Engineer: The target is muconolactone delta-isomerase from Kribbella sp. VKM Ac-2566, and the binder is a nanobody.

Target sequence: MKFLAVVSPRAGVGLAELAPLRRAEADYVWSHYVTGVVREFYHRTDKLGAVLILEIDDAQTGHRVLDGLPMLQAGLLTYELLSLAPFTLIADLFGDDAEAEA

Starting nanobody: DVQLVESGGGLVQAGGSLGLSCAASGTIPRIYTMGWYRQAPGKQREMVATSTSGVFARYADSAKGRFTISRDNAKNTVYLQMNSLKPEDTAVYYCNYFAVIPGGRALDYWGQGTQVTVSS

Predicted complex (target, then binder):
């Protein structure tokens, strides 16, 4: 299943507080990217923060993965975890009517 | 699979100290979280301390300043040093190992538990 993680610094935390953990955070994210647990990772351009796309079995697993992030372990970040499903409206483009018109 | 072997625990007087250890064996990924949880009678199991890959540690508020988690990554072993023990620290302490494998499945293994009893 896919999940969206929106990761933000806690109040009063900026780049200076995050900098010492930067390599450890990158290693954690990359190690999970290599295994396909993290499918995509981005920094936000509108404010300090990150977005991760997770491929995991359930939300509980997602919370455990995110809680393992070094910056979260250090109490510097918070996150929101959103469950995703396929955009099923796309299926309306395909079906017996579409096949018959072709 | 991962197997966990816990050791330590026992009876200690208030103000005393106690060390726990837990060794993980089997197929161990490079990134995993190990730690300690505890459960007192009639209470829910709660996190005490966790460490991802030995660099950083997370502590429950009740453990900060008194407990120290450490890891020997070469032996896949986690340690909990408990100092200034209080009667409210009395619980069964469980080692936990957590990782996620390719495909998104959790590997979430628990030790058998070890009793820690702190007498007044």
């Amino acid at each position: 299943m896919k999940f969206l993680a929106v990761v933000s610094p806690r109040a009063g935390v900026g780049l200076a507080e995050l900098a010492p953990l930067r390599r450890a955070e990158a290693d954690y994210v990359w190690s999970h990217y290599v295994t396909g647990v993290v499918r995509e990772f981005y920094h936000r351009t509108d404010k300090l923060g990150a977005v991760l796309i997770l491929e995991i079995d359930d939300a509980q697993t997602g919370h455990r993965v995110l809680d393992g992030l070094p910056m979260l372990q250090a109490g510097l970040l918070t996150y929101e975890l959103l469950s995703l499903a396929p955009f099923t409206l796309i299926a309306d483009l395909f079906g017996d009517d579409a096949e018959a018109e072709a | 699979d991962v197997q966990l072997v816990e050791s330590g625990g026992g009876l200690v007087q208030a103000g005393g100290s106690l060390g726990l250890s837990c060794a993980a064996s089997g197929t161990i990924p490079r990134i995993y979280t190990m730690g300690w949880y505890r459960q007192a009678p009639g209470k829910q199991r709660e996190m005490v301390a966790t460490s991802t890959s030995g660099v950083f540690a997370r502590y429950a508020d009740s453990a900060k300043g008194r407990f120290t988690i450490s890891r020997d990554n070469a032996k896949n072993t986690v340690y909990l040093q408990m100092n200034s023990l209080k009667p409210e620290d009395t619980a069964v302490y469980y080692c936990n190992y957590f990782a996620v494998i390719p495909g998104g499945r959790a590997l979430d293994y628990w030790g058998q538990g070890t009793q820690v009893t702190v007498s007044s």

Where is the site?

Analyst: It is mostly helical, taking in parts of the target from Leu21 to Val37 and from Glu55 to Ala74. Numbering is sequential along each chain, not by an antibody scheme. All structures and binding outcomes here are computed rather than measured.

Engineer: Does the nanobody's G104H variant gain or lose affinity?

Analyst: It loses a great deal of predicted affinity. In CDR3, Gly104 makes a backbone hydrogen bond with target Asp57, whereas the histidine variant cannot be placed reliably. The loop may need glycine's small size or flexibility. The start remains the running best.

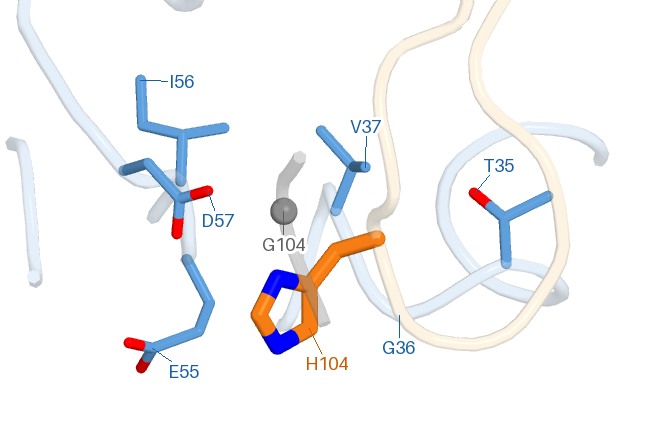
G104H near target Thr35 and Asp57, with the old side chain gray, the new one orange and target residues blue. Each close-up shows one of several predicted models, with close polar atoms joined by dashes; the text goes by what most predictions agree on, which may be fewer bonds.

Engineer: Is A106V tolerated without loss of affinity?

Analyst: Yes, and predicted affinity even improves, making this the running best. In CDR3, Ala106 rests against target Thr61, which valine only grazes. Elsewhere, binder Phe56 trades target Pro70 for Gln73 and Ala74, target His32 passes from binder Ile31 to Val100, and binder Arg30 loses its hydrogen bond to target Ser31. The benefit may lie in that resettling.

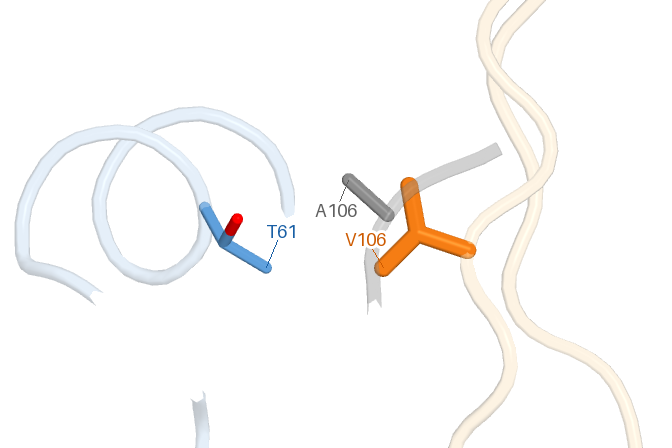
A106V beside target Thr61.

Engineer: What's the binding verdict on F98R?

Analyst: Unfavorable: much weaker predicted binding. Phe98 in CDR3 lies against target Arg64 and Val65, and with arginine no convincing complex emerges. Putting a positive charge beside Arg64 is a plausible cause.

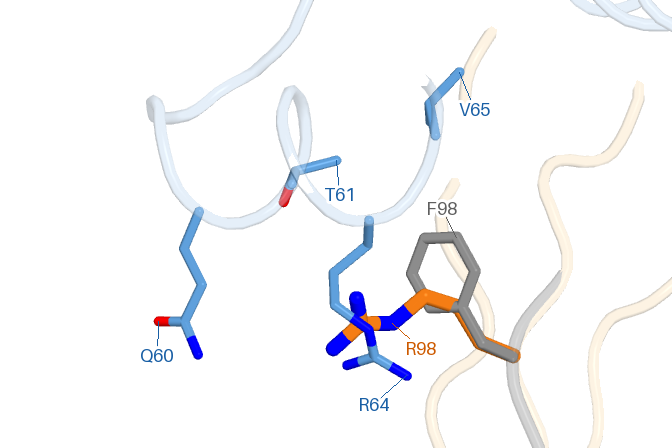
F98R laid onto the earlier design's pose, near target Arg64 and Val65.

Engineer: What do T52Y and D108S together do to binding?

Analyst: They sharply weaken modelled binding. Thr52 in CDR2 touches target Tyr28 and hydrogen-bonds with Gly68 and Gln73, while Asp108 in CDR3 forms a salt bridge with target Arg64. The variant's placement is uncertain; crowding by tyrosine, the missing charge or both could be responsible.

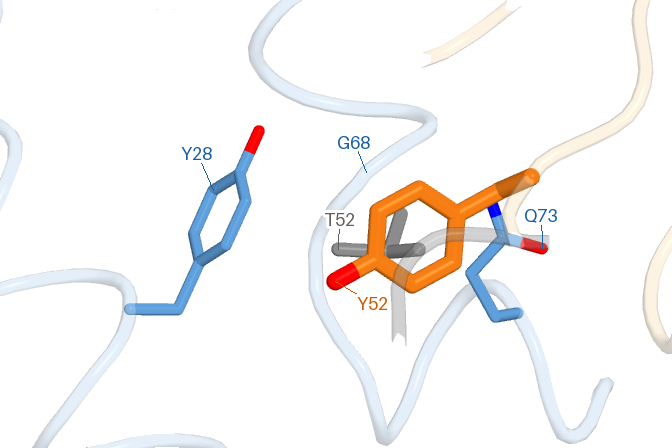
T52Y among target Tyr28, Gly68 and Gln73.

Engineer: Would F56A with R58N tighten or loosen the grip?

Analyst: Loosen it greatly, the predictions say. In CDR2, Phe56 meets target Leu21, Gln73 and Ala74, and Arg58 pairs with the charge of target Asp67. With both shortened, the nanobody finds no dependable position, and this pair cannot tell us which substitution matters.

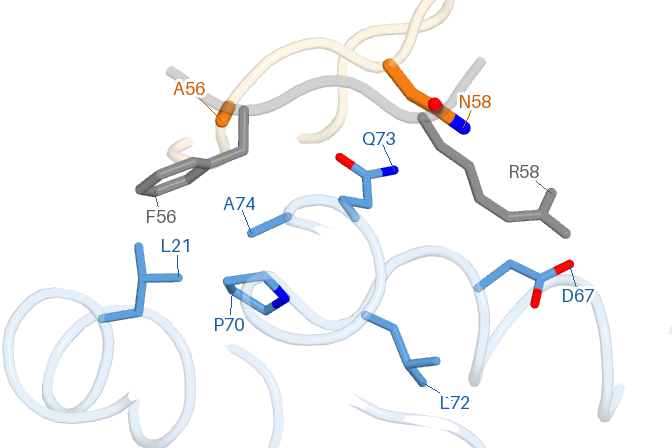
F56A and R58N near target Leu21, Asp67 and Gln73.

Engineer: Does N96E with F98Y leave binding intact?

Analyst: No, it severely impairs predicted binding. In CDR3, Asn96 hydrogen-bonds to target Arg64, which Phe98 also touches. Glutamate might seem a natural partner for arginine, but the variant yields no trustworthy complex. Perhaps enlarging both side chains crowds this spot.

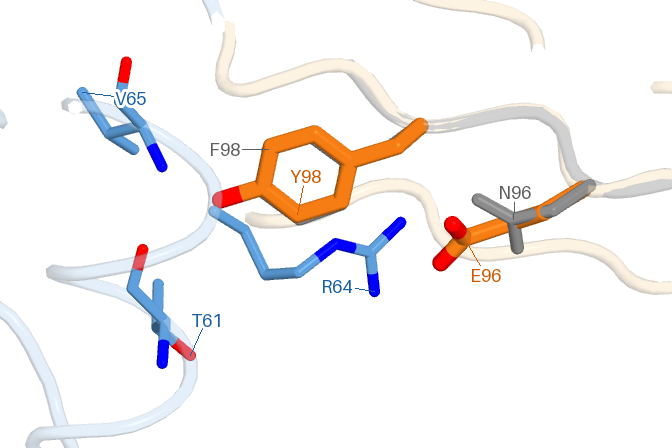
N96E and F98Y laid onto the earlier design's pose, near target Arg64 and Val65.

Engineer: Does the variant with I31M and V100S gain or lose affinity?

Analyst: It gains predicted affinity and becomes the running best. In CDR1, Ile31 touches target Tyr28, while methionine also reaches Asp27 and Ser31. In CDR3, Val100 sits against target His32, Thr35 and Val37, and serine adds hydrogen bonds to His32 and Thr35, suggesting that a hydroxyl suits this partly polar patch. Binder Arg30 also regains target Ser31, and binder Val106 settles against Thr61. Neither substitution can take sole credit.

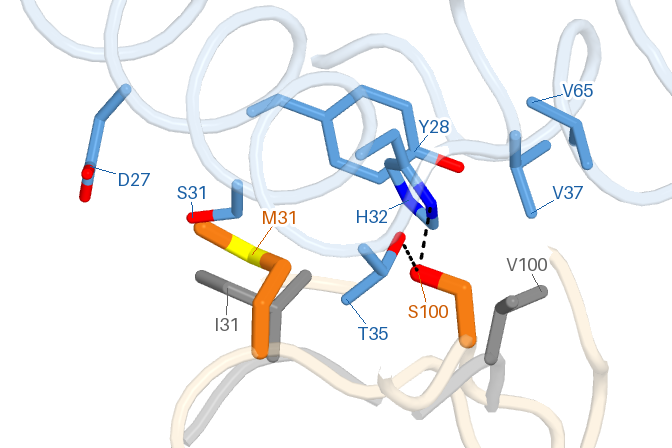
I31M and V100S with target Asp27, Tyr28, Ser31, His32 and Thr35.

Engineer: Is R58F tolerated?

Analyst: No, much of the computed affinity is lost. Phenylalanine keeps contact with target Asp67 and Gln73 and adds Leu72, but gives up the salt bridge. A rigid, uncharged ring is probably a poor neighbor for Asp67.

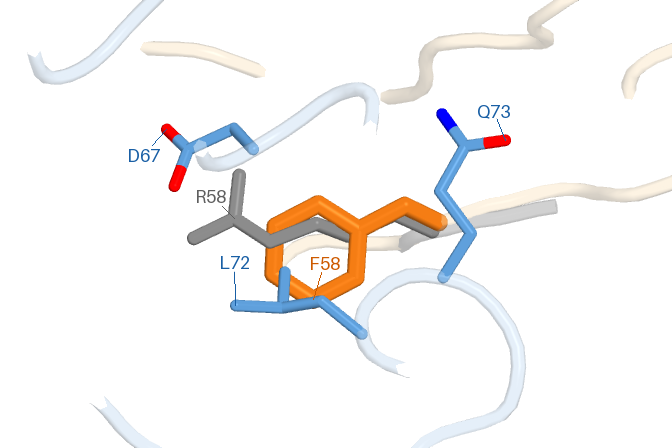
R58F beside target Asp67, Leu72 and Gln73.

Engineer: What's the verdict on F56A alone?

Analyst: Indifferent: no real change in predicted binding, so the running best stays. Alanine loses the ring's contact with target Leu21 and only brushes Pro70, Gln73 and Ala74. The ring seems dispensable, which casts suspicion on R58N in the earlier pair, although the surrounding design has since changed.

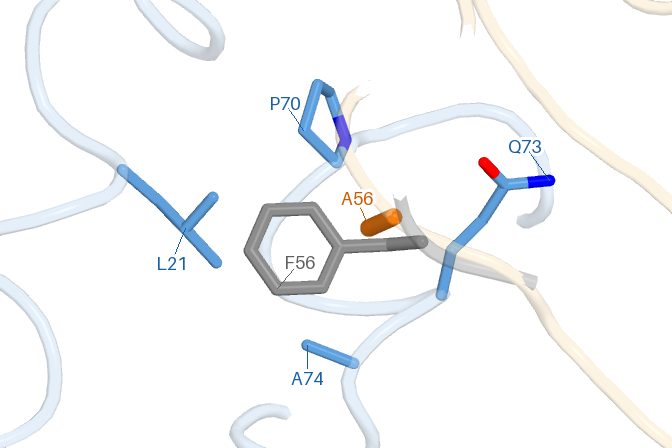
F56A near target Leu21, Pro70, Gln73 and Ala74.

Engineer: What does R30S with R58F do to binding?

Analyst: It weakens predicted binding greatly. Arg30 in CDR1 has a salt bridge to target Asp27 and a hydrogen bond to Ser31, whereas serine makes no lasting contact. Phe58 again lacks the charge pairing with target Asp67. Since R58F alone is so damaging, the cost of R30S is unclear.

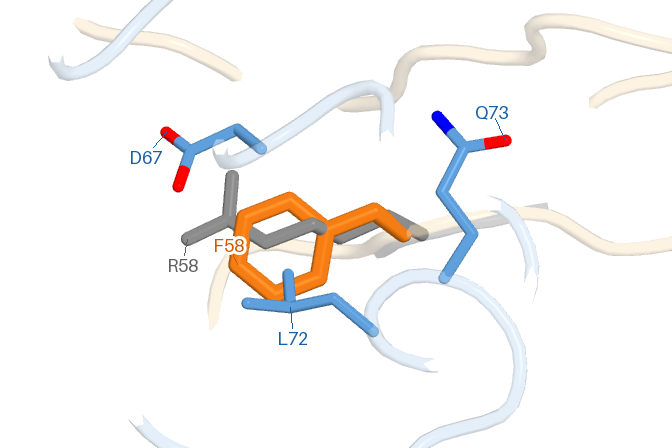
R58F with target Asp67, Leu72 and Gln73.

Engineer: Would F56V with F98Y tighten or loosen the grip?

Analyst: It is expected to loosen it. Val56 lies against target Pro70 and Ala74, giving up Leu21 and Gln73. Tyr98 keeps target Arg64 and Val65 and hydrogen-bonds to His32, but binder Ser100 loses its own bond to His32, and binder Arg58 sits less snugly against Asp67. The hydroxyls may compete, though either substitution could explain the loss.

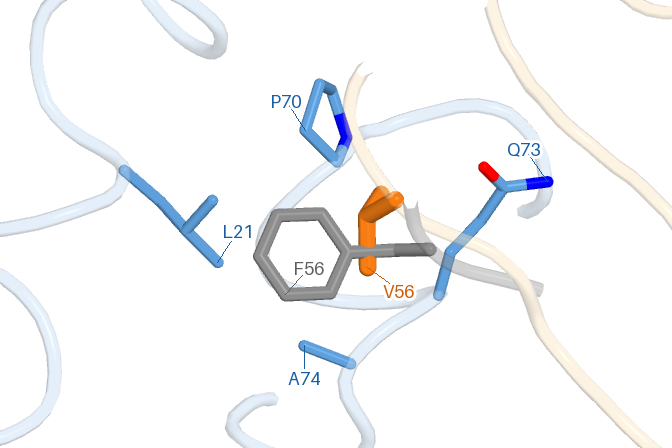
F56V near target Leu21, Pro70, Gln73 and Ala74.

Engineer: Does R105H leave binding intact?

Analyst: Yes, predicted binding is essentially untouched. Arg105 in CDR3 only skims target Thr35 and Val37, and histidine skims Val37, so little seems to be at stake. The running best keeps arginine.

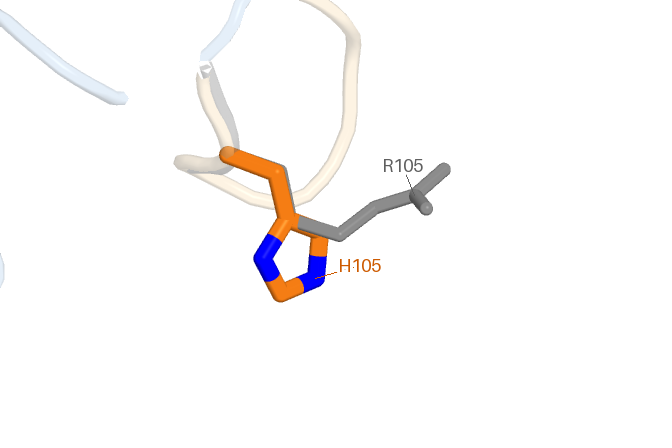
R105H, with no target residue close enough to be drawn.

Engineer: Does S100G with P102S gain or lose affinity?

Analyst: It loses heavily in predicted affinity. Glycine removes the hydroxyl that Ser100 offers target His32 and Thr35, while Pro102 has only a glancing contact with Thr35 to lose. No reliable binding arrangement appears. Both substitutions could also make CDR3 floppier.

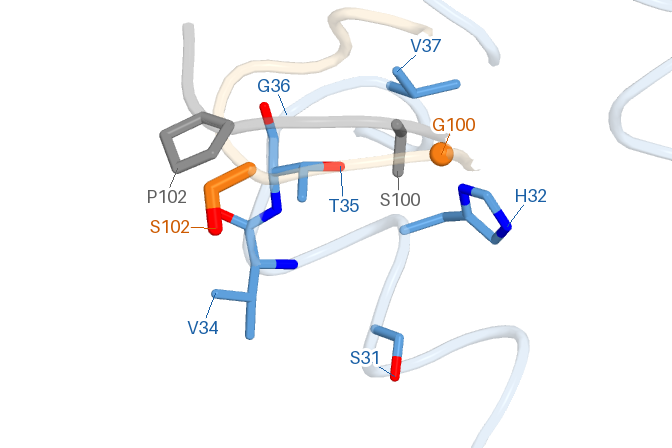
S100G and P102S laid onto the earlier design's pose, near target His32, Thr35 and Val37.

Engineer: Is N96D with P102Y tolerated?

Analyst: Yes, with computed affinity about unchanged, so neither is carried forward. Asp96 turns the hydrogen bond with target Arg64 into a salt bridge, and Tyr102, like proline, hardly reaches target Thr35. The cost of stripping water from a charge may offset the new attraction.

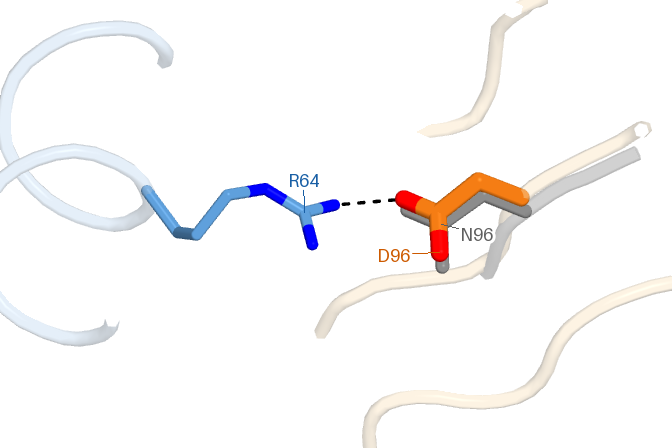
N96D beside target Arg64.

Engineer: What's the binding verdict on S51R?

Analyst: Unfavorable: far weaker modelled binding. Serine and arginine at this CDR2 position both make only faint contact with target Gln73, so the contacts don't explain the drop.

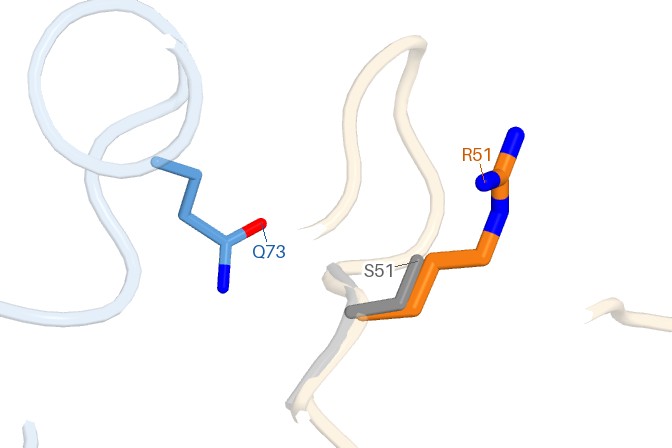
S51R near target Gln73.

Engineer: What do A57G and R58K do to binding?

Analyst: They strengthen predicted binding, giving a new running best. Binder position 57 stays at the fringe of target Gln73. Lys58 lies along target Asp67 and Leu72 without arginine's salt bridge, and binder Thr50 gains a backbone hydrogen bond to Gln73. Perhaps CDR2 settles better while keeping a positive charge near Asp67, but the substitutions' effects cannot be separated.

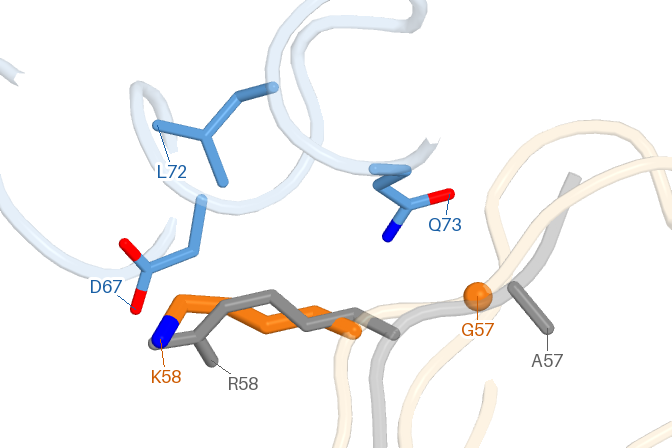
A57G and R58K with target Asp67, Leu72 and Gln73.

Engineer: Would G103V with D108E tighten or loosen the grip?

Analyst: Likely neither, by prediction, so the running best stands. Glu108 preserves the salt bridge to target Arg64. Val103 loses glycine's backbone hydrogen bond to target Thr35, while binder Pro102 moves against that residue, possibly compensating. Binder Thr50 also loses a hydrogen bond to Gln73, and Lys58 its contact with Leu72, at no evident net cost.

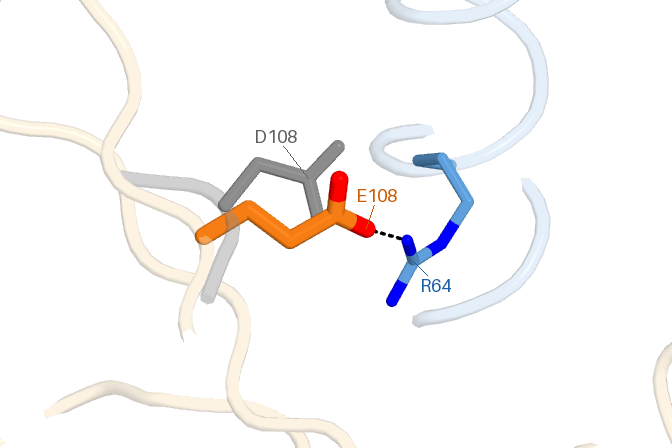
D108E beside target Arg64.

Engineer: Which design comes out best overall?

Analyst: The one carrying I31M, A57G, R58K, V100S and A106V. It is predicted to bind far better than the start, with a confidently modelled interface.

Final nanobody: DVQLVESGGGLVQAGGSLGLSCAASGTIPRMYTMGWYRQAPGKQREMVATSTSGVFGKYADSAKGRFTISRDNAKNTVYLQMNSLKPEDTAVYYCNYFASIPGGRVLDYWGQGTQVTVSS

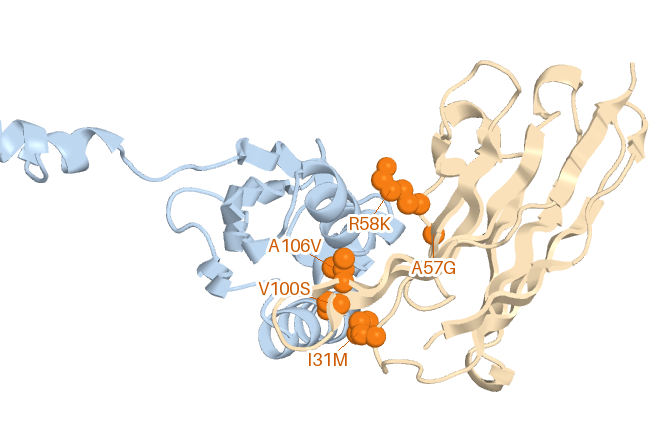
The whole final complex, with the target pale blue, the binder pale orange and side chains that differ from the start as orange spheres.

Engineer: So what does this target want from a binder?

Analyst: The predictions favor surrounding target Arg64 with the binder's aromatic Phe98, an acid at 108, and hydrogen-bonding partners at 96 and framework Tyr37. Elsewhere in CDR3 they favor small, polar Ser100 by target His32 and Thr35, Gly104 with its backbone bonded to Thr35, and valine at 106 by Thr61.

In CDR2, the favored design holds target Gln73 with Thr50 and Thr52 and puts a flexible, positive side chain at 58 beside Asp67. In CDR1, Arg30 pairs with target Asp27, and Met31 spreads along the same helix. Binder positions 56 and 105 look more forgiving.

The predictions argue against histidine at 104, arginine at 51 or 98, and phenylalanine at 58. Less certainly, because the evidence comes from paired substitutions, they also discourage tyrosine at 52 or 98 and glycine at 100.